Side-chain swaps in an antibody Fv designed against a DUF995 protein

The starting design is an antibody Fv, a pair of heavy and light variable domains, modelled against a DUF995 domain-containing protein from Hyphomicrobiales. All structures and binding outcomes here are computer predictions, with no laboratory measurement behind them.

Target: MKFRLSVTALFFTCVPLSTTLSATLPEGATELSSQEVRSMYEGKSSDWKSVRIFFASDGSAKMVRKDKKAYGEGNWKVSGNKMCLTIETVQVASGKKQKVDDCYTWHKSGEKYFMRWSGDEAKADAYRDNEPSRLSKGDRVSKEFAGLKK

Starting design: VH: QVQLVQSGGEVKKPGASVKVSCKASGYNDTDNAVSWVRQAPGQGLEWMGWILPGTGKTKYAQKVQGRVSMTIDTHTSTANMELRSLRSDDTAVYYCAKDLWGEKKSNSPQHEEVWGQGTTVTVSS VL: DVVMTQSPLSLPVTLGQPASISCRSSQSLFFFFIPSALSWFQQRPGQSPRRLIYKVSNRDSGVPDRFSGSGSGTDFTLKISRVEAEDVGVYYCMQYRKTPYTFGGGTKVEIK

Numbering is sequential along each chain. Binder residues are labelled heavy or light, and all others belong to the target.

The light chain's CDR-L1 lays a hydrophobic run, light F30 to I34, across the target's strands. Light F32 lies among W48, V51, I53, L85, I87, V100 and D102, while light F33 meets W48, Y104, M115 and W117. The heavy chain holds the target loop from E121 to A124, with a backbone hydrogen bond between heavy A33 and A122. Each step is compared with the reference, the best design so far, which is initially the starting design.

1. Heavy L52Y + light F32Y ranks far worse. In the reference, heavy L52 only grazes the E121 to A124 loop, whereas light F32 sits in a largely hydrophobic patch. The variant has no reliable pose, so its contacts are unknown. A hydroxyl may be costly to bury in that patch, but the larger ring in CDR-H2 could also be responsible.

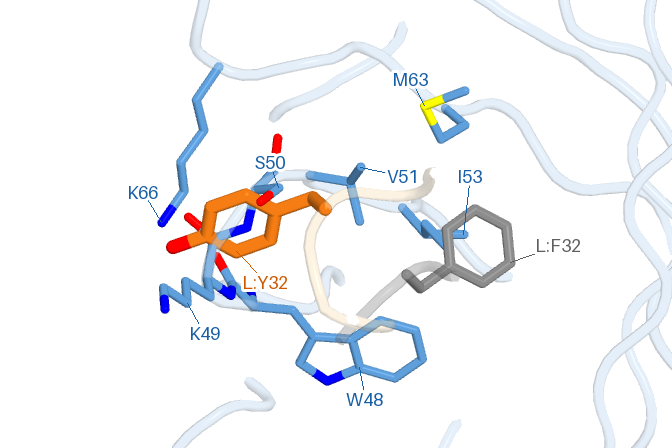
Light F32Y laid onto the earlier pose near target W48, V51, I53 and M63, with the old side chain gray, the new one orange and target residues blue. The close-ups each come from a single predicted structure, whose polar contacts are dashed; the description keeps to bonds found in a majority of the models.

2. Heavy W50N + light S28N also ranks far worse. Heavy W50 in CDR-H2 rests against E121 and A122, and light S28 contacts Q98 and hydrogen bonds to it through the backbone. The variant cannot be placed with confidence. Trading a broad indole for a small amide plausibly removes support for the target loop, though the swaps are not separated.

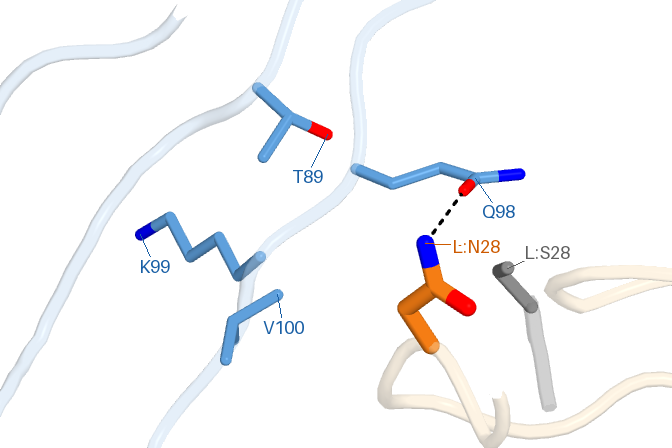
Light S28N with target T89, Q98, K99 and V100.

3. With heavy K59Y + light Y101F, the design ranks worse. Heavy K59 forms a salt bridge with E121 that tyrosine cannot reproduce, while light Y101 in CDR-L3 only brushes A122. The lost charge pair is the more obvious explanation, but no dependable pose is available to check it.

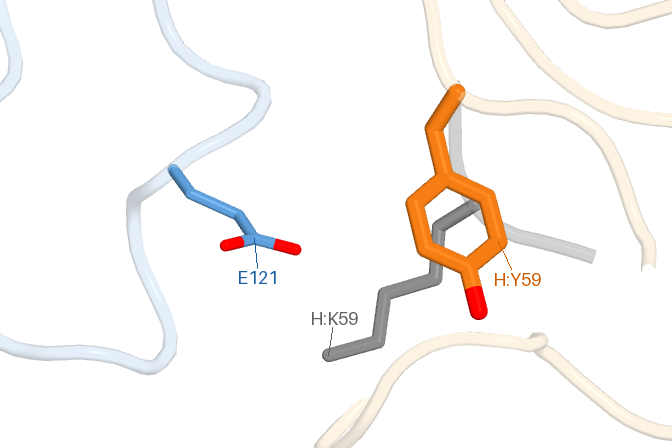
Heavy K59Y with target E121.

4. Heavy W101Y + heavy E112F, both in CDR-H3, ranks far worse. Heavy W101 leans on A122, and heavy E112 has no consistent contact with the target. The variant's placement is uncertain, and the old contacts do not explain so large a drop.

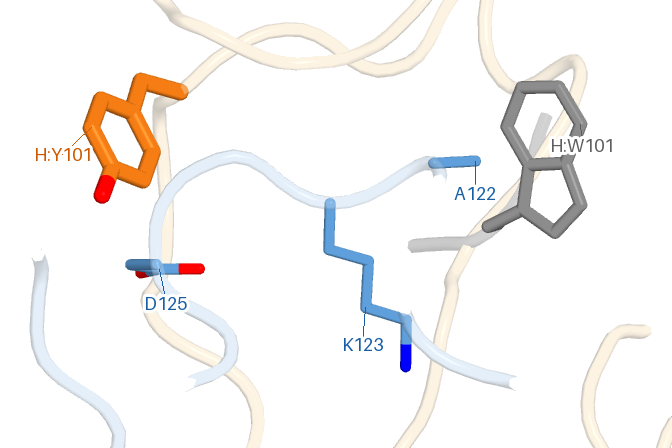
Heavy W101Y laid onto the earlier pose, with target A122, K123 and D125.

5. Light F33Y + light R97L ranks about the same. Light Y33 keeps the phenylalanine's neighbours, reaches R128 and E131, and hydrogen bonds to E131. In CDR-L3, light L97 gives up the arginine's salt bridge with D102 and lies against W117 instead. Gains and losses may cancel, and the starting design remains the reference.

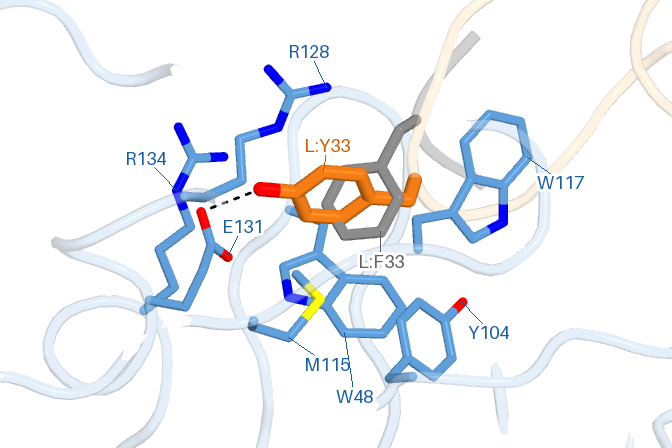
Light F33Y with target W48, Y104, M115, W117, R128 and E131.

6. The pair heavy D29L + heavy K57Q ranks worse. Heavy D29 in CDR-H1 makes only slight contact with A124, and heavy K57 in CDR-H2 sits near the like-charged R116. Removing that repulsion might be expected to help, yet the variant has no trustworthy pose and the cause is unresolved.

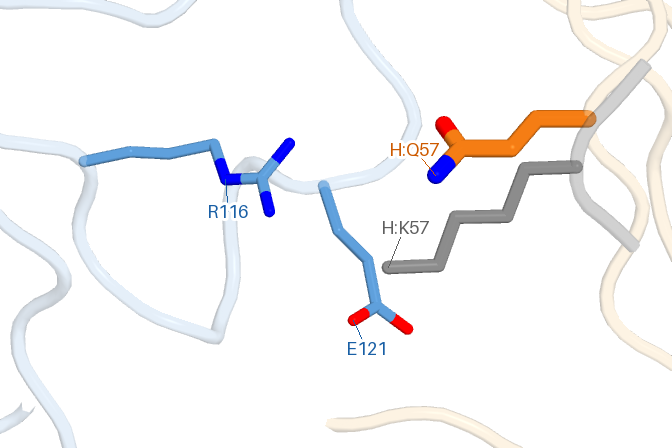
Heavy K57Q with target R116 and E121.

7. Heavy L52I + light F32D ranks worse, too. The heavy swap reshapes a side chain at the edge of the target loop. The light swap replaces the ring in the hydrophobic patch with a carboxylate, at a position next to the acidic D102. Buried charge is a likely penalty, although the variant's pose is too uncertain to show it.

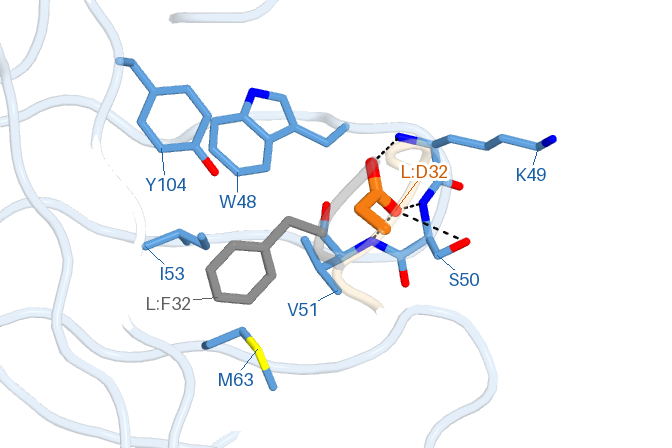
Light F32D with target W48, V51, I53, M63 and Y104.

8. For heavy N32S + heavy W101Y, the ranking is worse. Heavy N32 in CDR-H1 lies against K123 and hydrogen bonds to the backbone of A124, which the shorter serine may not reach. No reliable pose emerges. Heavy W101Y has now appeared in two losing pairs, neither of which isolates its effect.

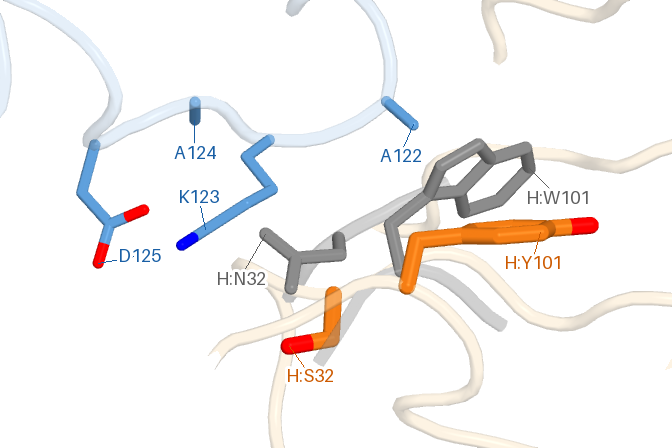
Heavy N32S + heavy W101Y with target A122, K123, A124 and D125.

9. Heavy D31N + heavy L52I ranks worse. Heavy N31 skims A124 just as the aspartate does, while heavy I52 stays loosely near E121 and A122 but no longer reaches K123 or A124. Elsewhere, heavy W101 gains K123 and light F33 loses W117. These small changes offer no clear explanation.

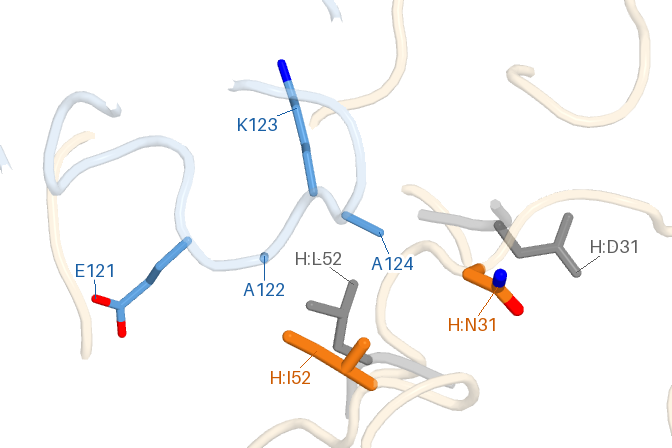
Heavy L52I + heavy D31N with target E121, A122, K123 and A124.

10. Heavy K105G + light I34F ranks better and becomes the reference. Heavy K105 in CDR-H3 has no stable target contact, and the glycine comes just within reach of L21. Light F34 keeps the isoleucine's contact with W117 and adds R128, both good partners for an aromatic ring. Heavy N32 gains hydrogen bonds to D125, and heavy K57 no longer crowds R116, though light F32 loses V51 and light F33 loses W117. The broader ring, a more flexible CDR-H3, or both may account for the gain.

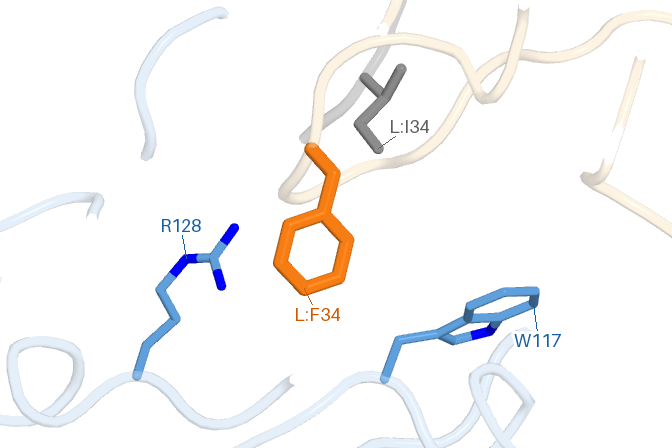
Light I34F with target W117 and R128.

11. With heavy D31R + light F32I, the design ranks better, and both swaps are carried forward. Where the aspartate only grazes A124, heavy R31 makes a backbone-to-backbone hydrogen bond with it. Light I32 retains I53, M63, I87 and V100 but releases W48 and L85, and light F33 takes up L85. Heavy N32 loses its hold on K123 and D125. Together with steps 1 and 7, this suggests that light position 32 needs nonpolar character more than a ring, although each of those swaps has a partner.

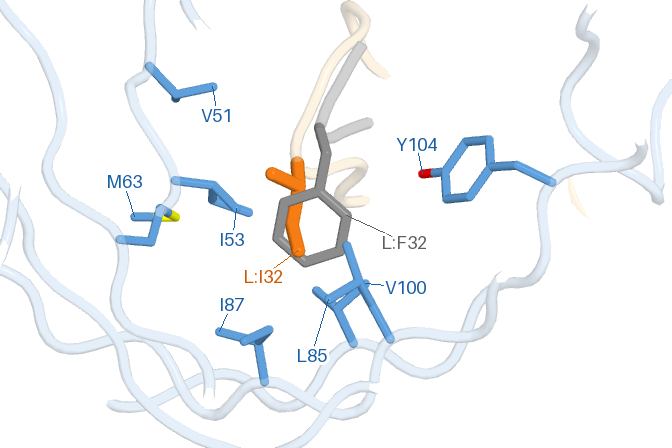
Light F32I with target V51, I53, M63, L85, I87, V100 and Y104.

12. Heavy A33Y + heavy W101Y ranks far worse. Heavy Y101 touches A122 and K123, as the tryptophan does. Heavy Y33 spreads along E121 to A124 and hydrogen bonds to the backbone of E121, but the alanine's backbone bond with A122 disappears. The pose shifts, and heavy K59 loses its salt bridge with E121. The larger ring at heavy position 33 probably displaces the target loop despite touching more of it.

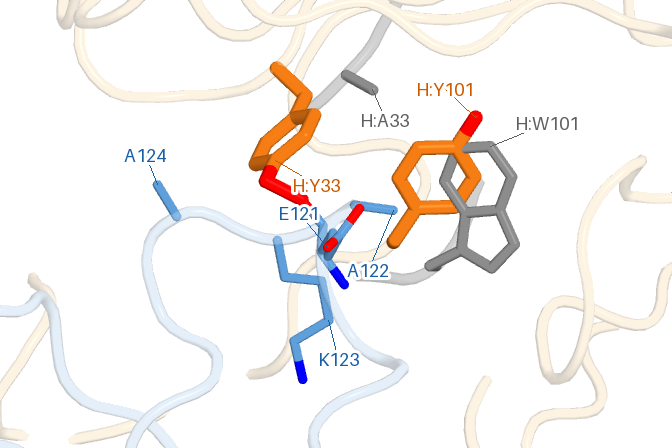
Heavy A33Y + heavy W101Y with target E121, A122, K123 and A124.

13. Heavy W101Y + heavy E103S ranks better and is the new reference. Heavy Y101 keeps A122 but lets go of K123. Heavy S103 settles against K123 and A126, whereas the glutamate only brushes K123 and R128. K123 gains a salt bridge with heavy D99 and a hydrogen bond with heavy N32, and heavy K104 reaches W117. The smaller side chains may let CDR-H3 fit more closely. Heavy W101Y is evidently tolerated here, so its earlier losses may reflect its partners or the surrounding sequence.

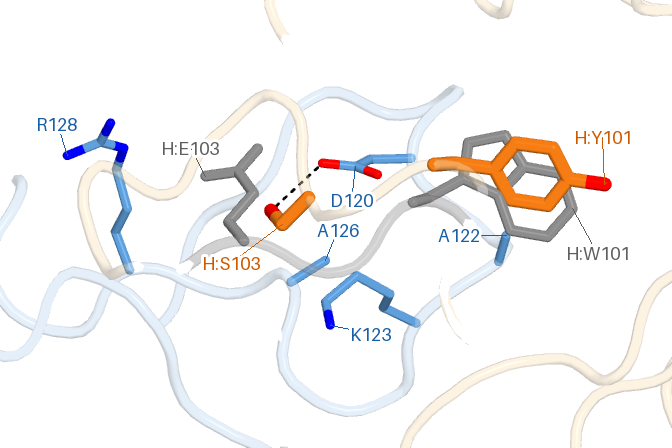
Heavy W101Y + heavy E103S with target D120, A122, K123, A126 and R128.

14. Light F31Y + light F33Y ranks far worse and is not kept. Light Y31 still rests on W117. Light Y33 keeps W48 but leaves V51, I53, L85 and Y104, instead meeting and hydrogen bonding to R128. Light F34 also loses Y104. Light F33Y is part of a neutral pair in step 5, but the phenylalanine has since moved onto aliphatic residues, where a hydroxyl is probably less welcome. A contribution from light F31Y cannot be excluded.

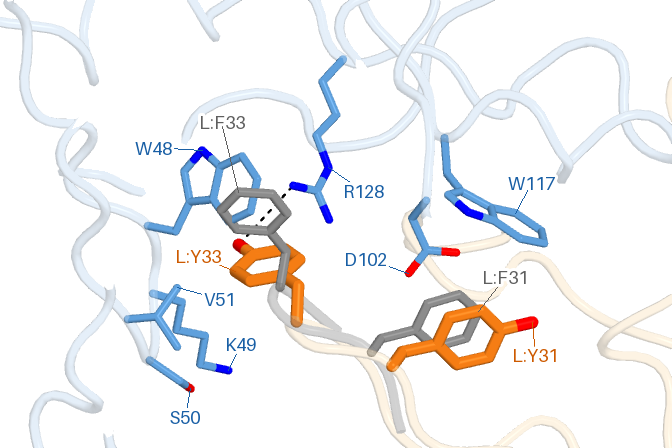
Light F33Y + light F31Y with target W48, V51, D102, W117 and R128.

The best design is that of step 13, carrying heavy D31R + W101Y + E103S + K105G and light F32I + I34F. It ranks far better than the start, and its interface is predicted with confidence.

Final design: VH: QVQLVQSGGEVKKPGASVKVSCKASGYNDTRNAVSWVRQAPGQGLEWMGWILPGTGKTKYAQKVQGRVSMTIDTHTSTANMELRSLRSDDTAVYYCAKDLYGSKGSNSPQHEEVWGQGTTVTVSS VL: DVVMTQSPLSLPVTLGQPASISCRSSQSLFFIFFPSALSWFQQRPGQSPRRLIYKVSNRDSGVPDRFSGSGSGTDFTLKISRVEAEDVGVYYCMQYRKTPYTFGGGTKVEIK

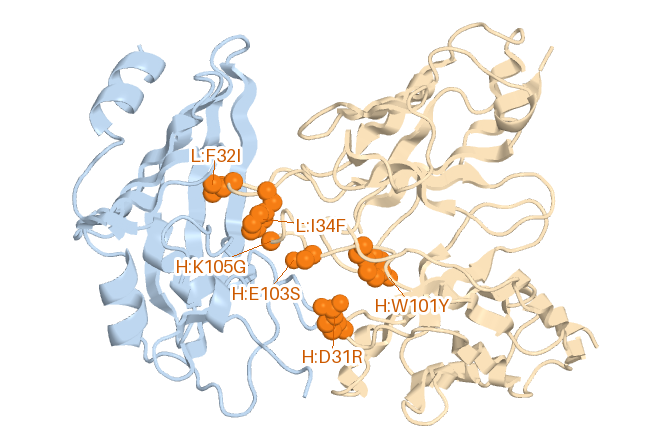
The final complex, with the target pale blue, the binder pale orange and side chains that differ from the start as orange spheres.

On the target's strands, the predictions favor nonpolar side chains from CDR-L1. These are a branched aliphatic at light 32 against M63, I87 and V100, and phenylalanines at light 30, 31, 33 and 34 covering the surrounding surface, including W48, I53, L85, Y104 and W117. Light S28 hydrogen bonds to Q98, and light R97 pairs with D102.

Along the target loop, they favor backbone hydrogen bonds and complementary charges. Heavy A33 and R31 bond to the backbones of A122 and A124, with heavy W50 and Y101 flanking A122. Heavy K104 pairs with D120, heavy K57 and K59 with E121, heavy D99 with K123, and heavy R31 with D125. Small residues at heavy 103 and 105 accompany a closely fitting CDR-H3.

Since every swap comes in a pair, the cautions are inferences. The predictions argue against hydroxyls or charges in the hydrophobic patch, bulk at heavy 33, and loss of the heavy W50 ring or the heavy K59 charge.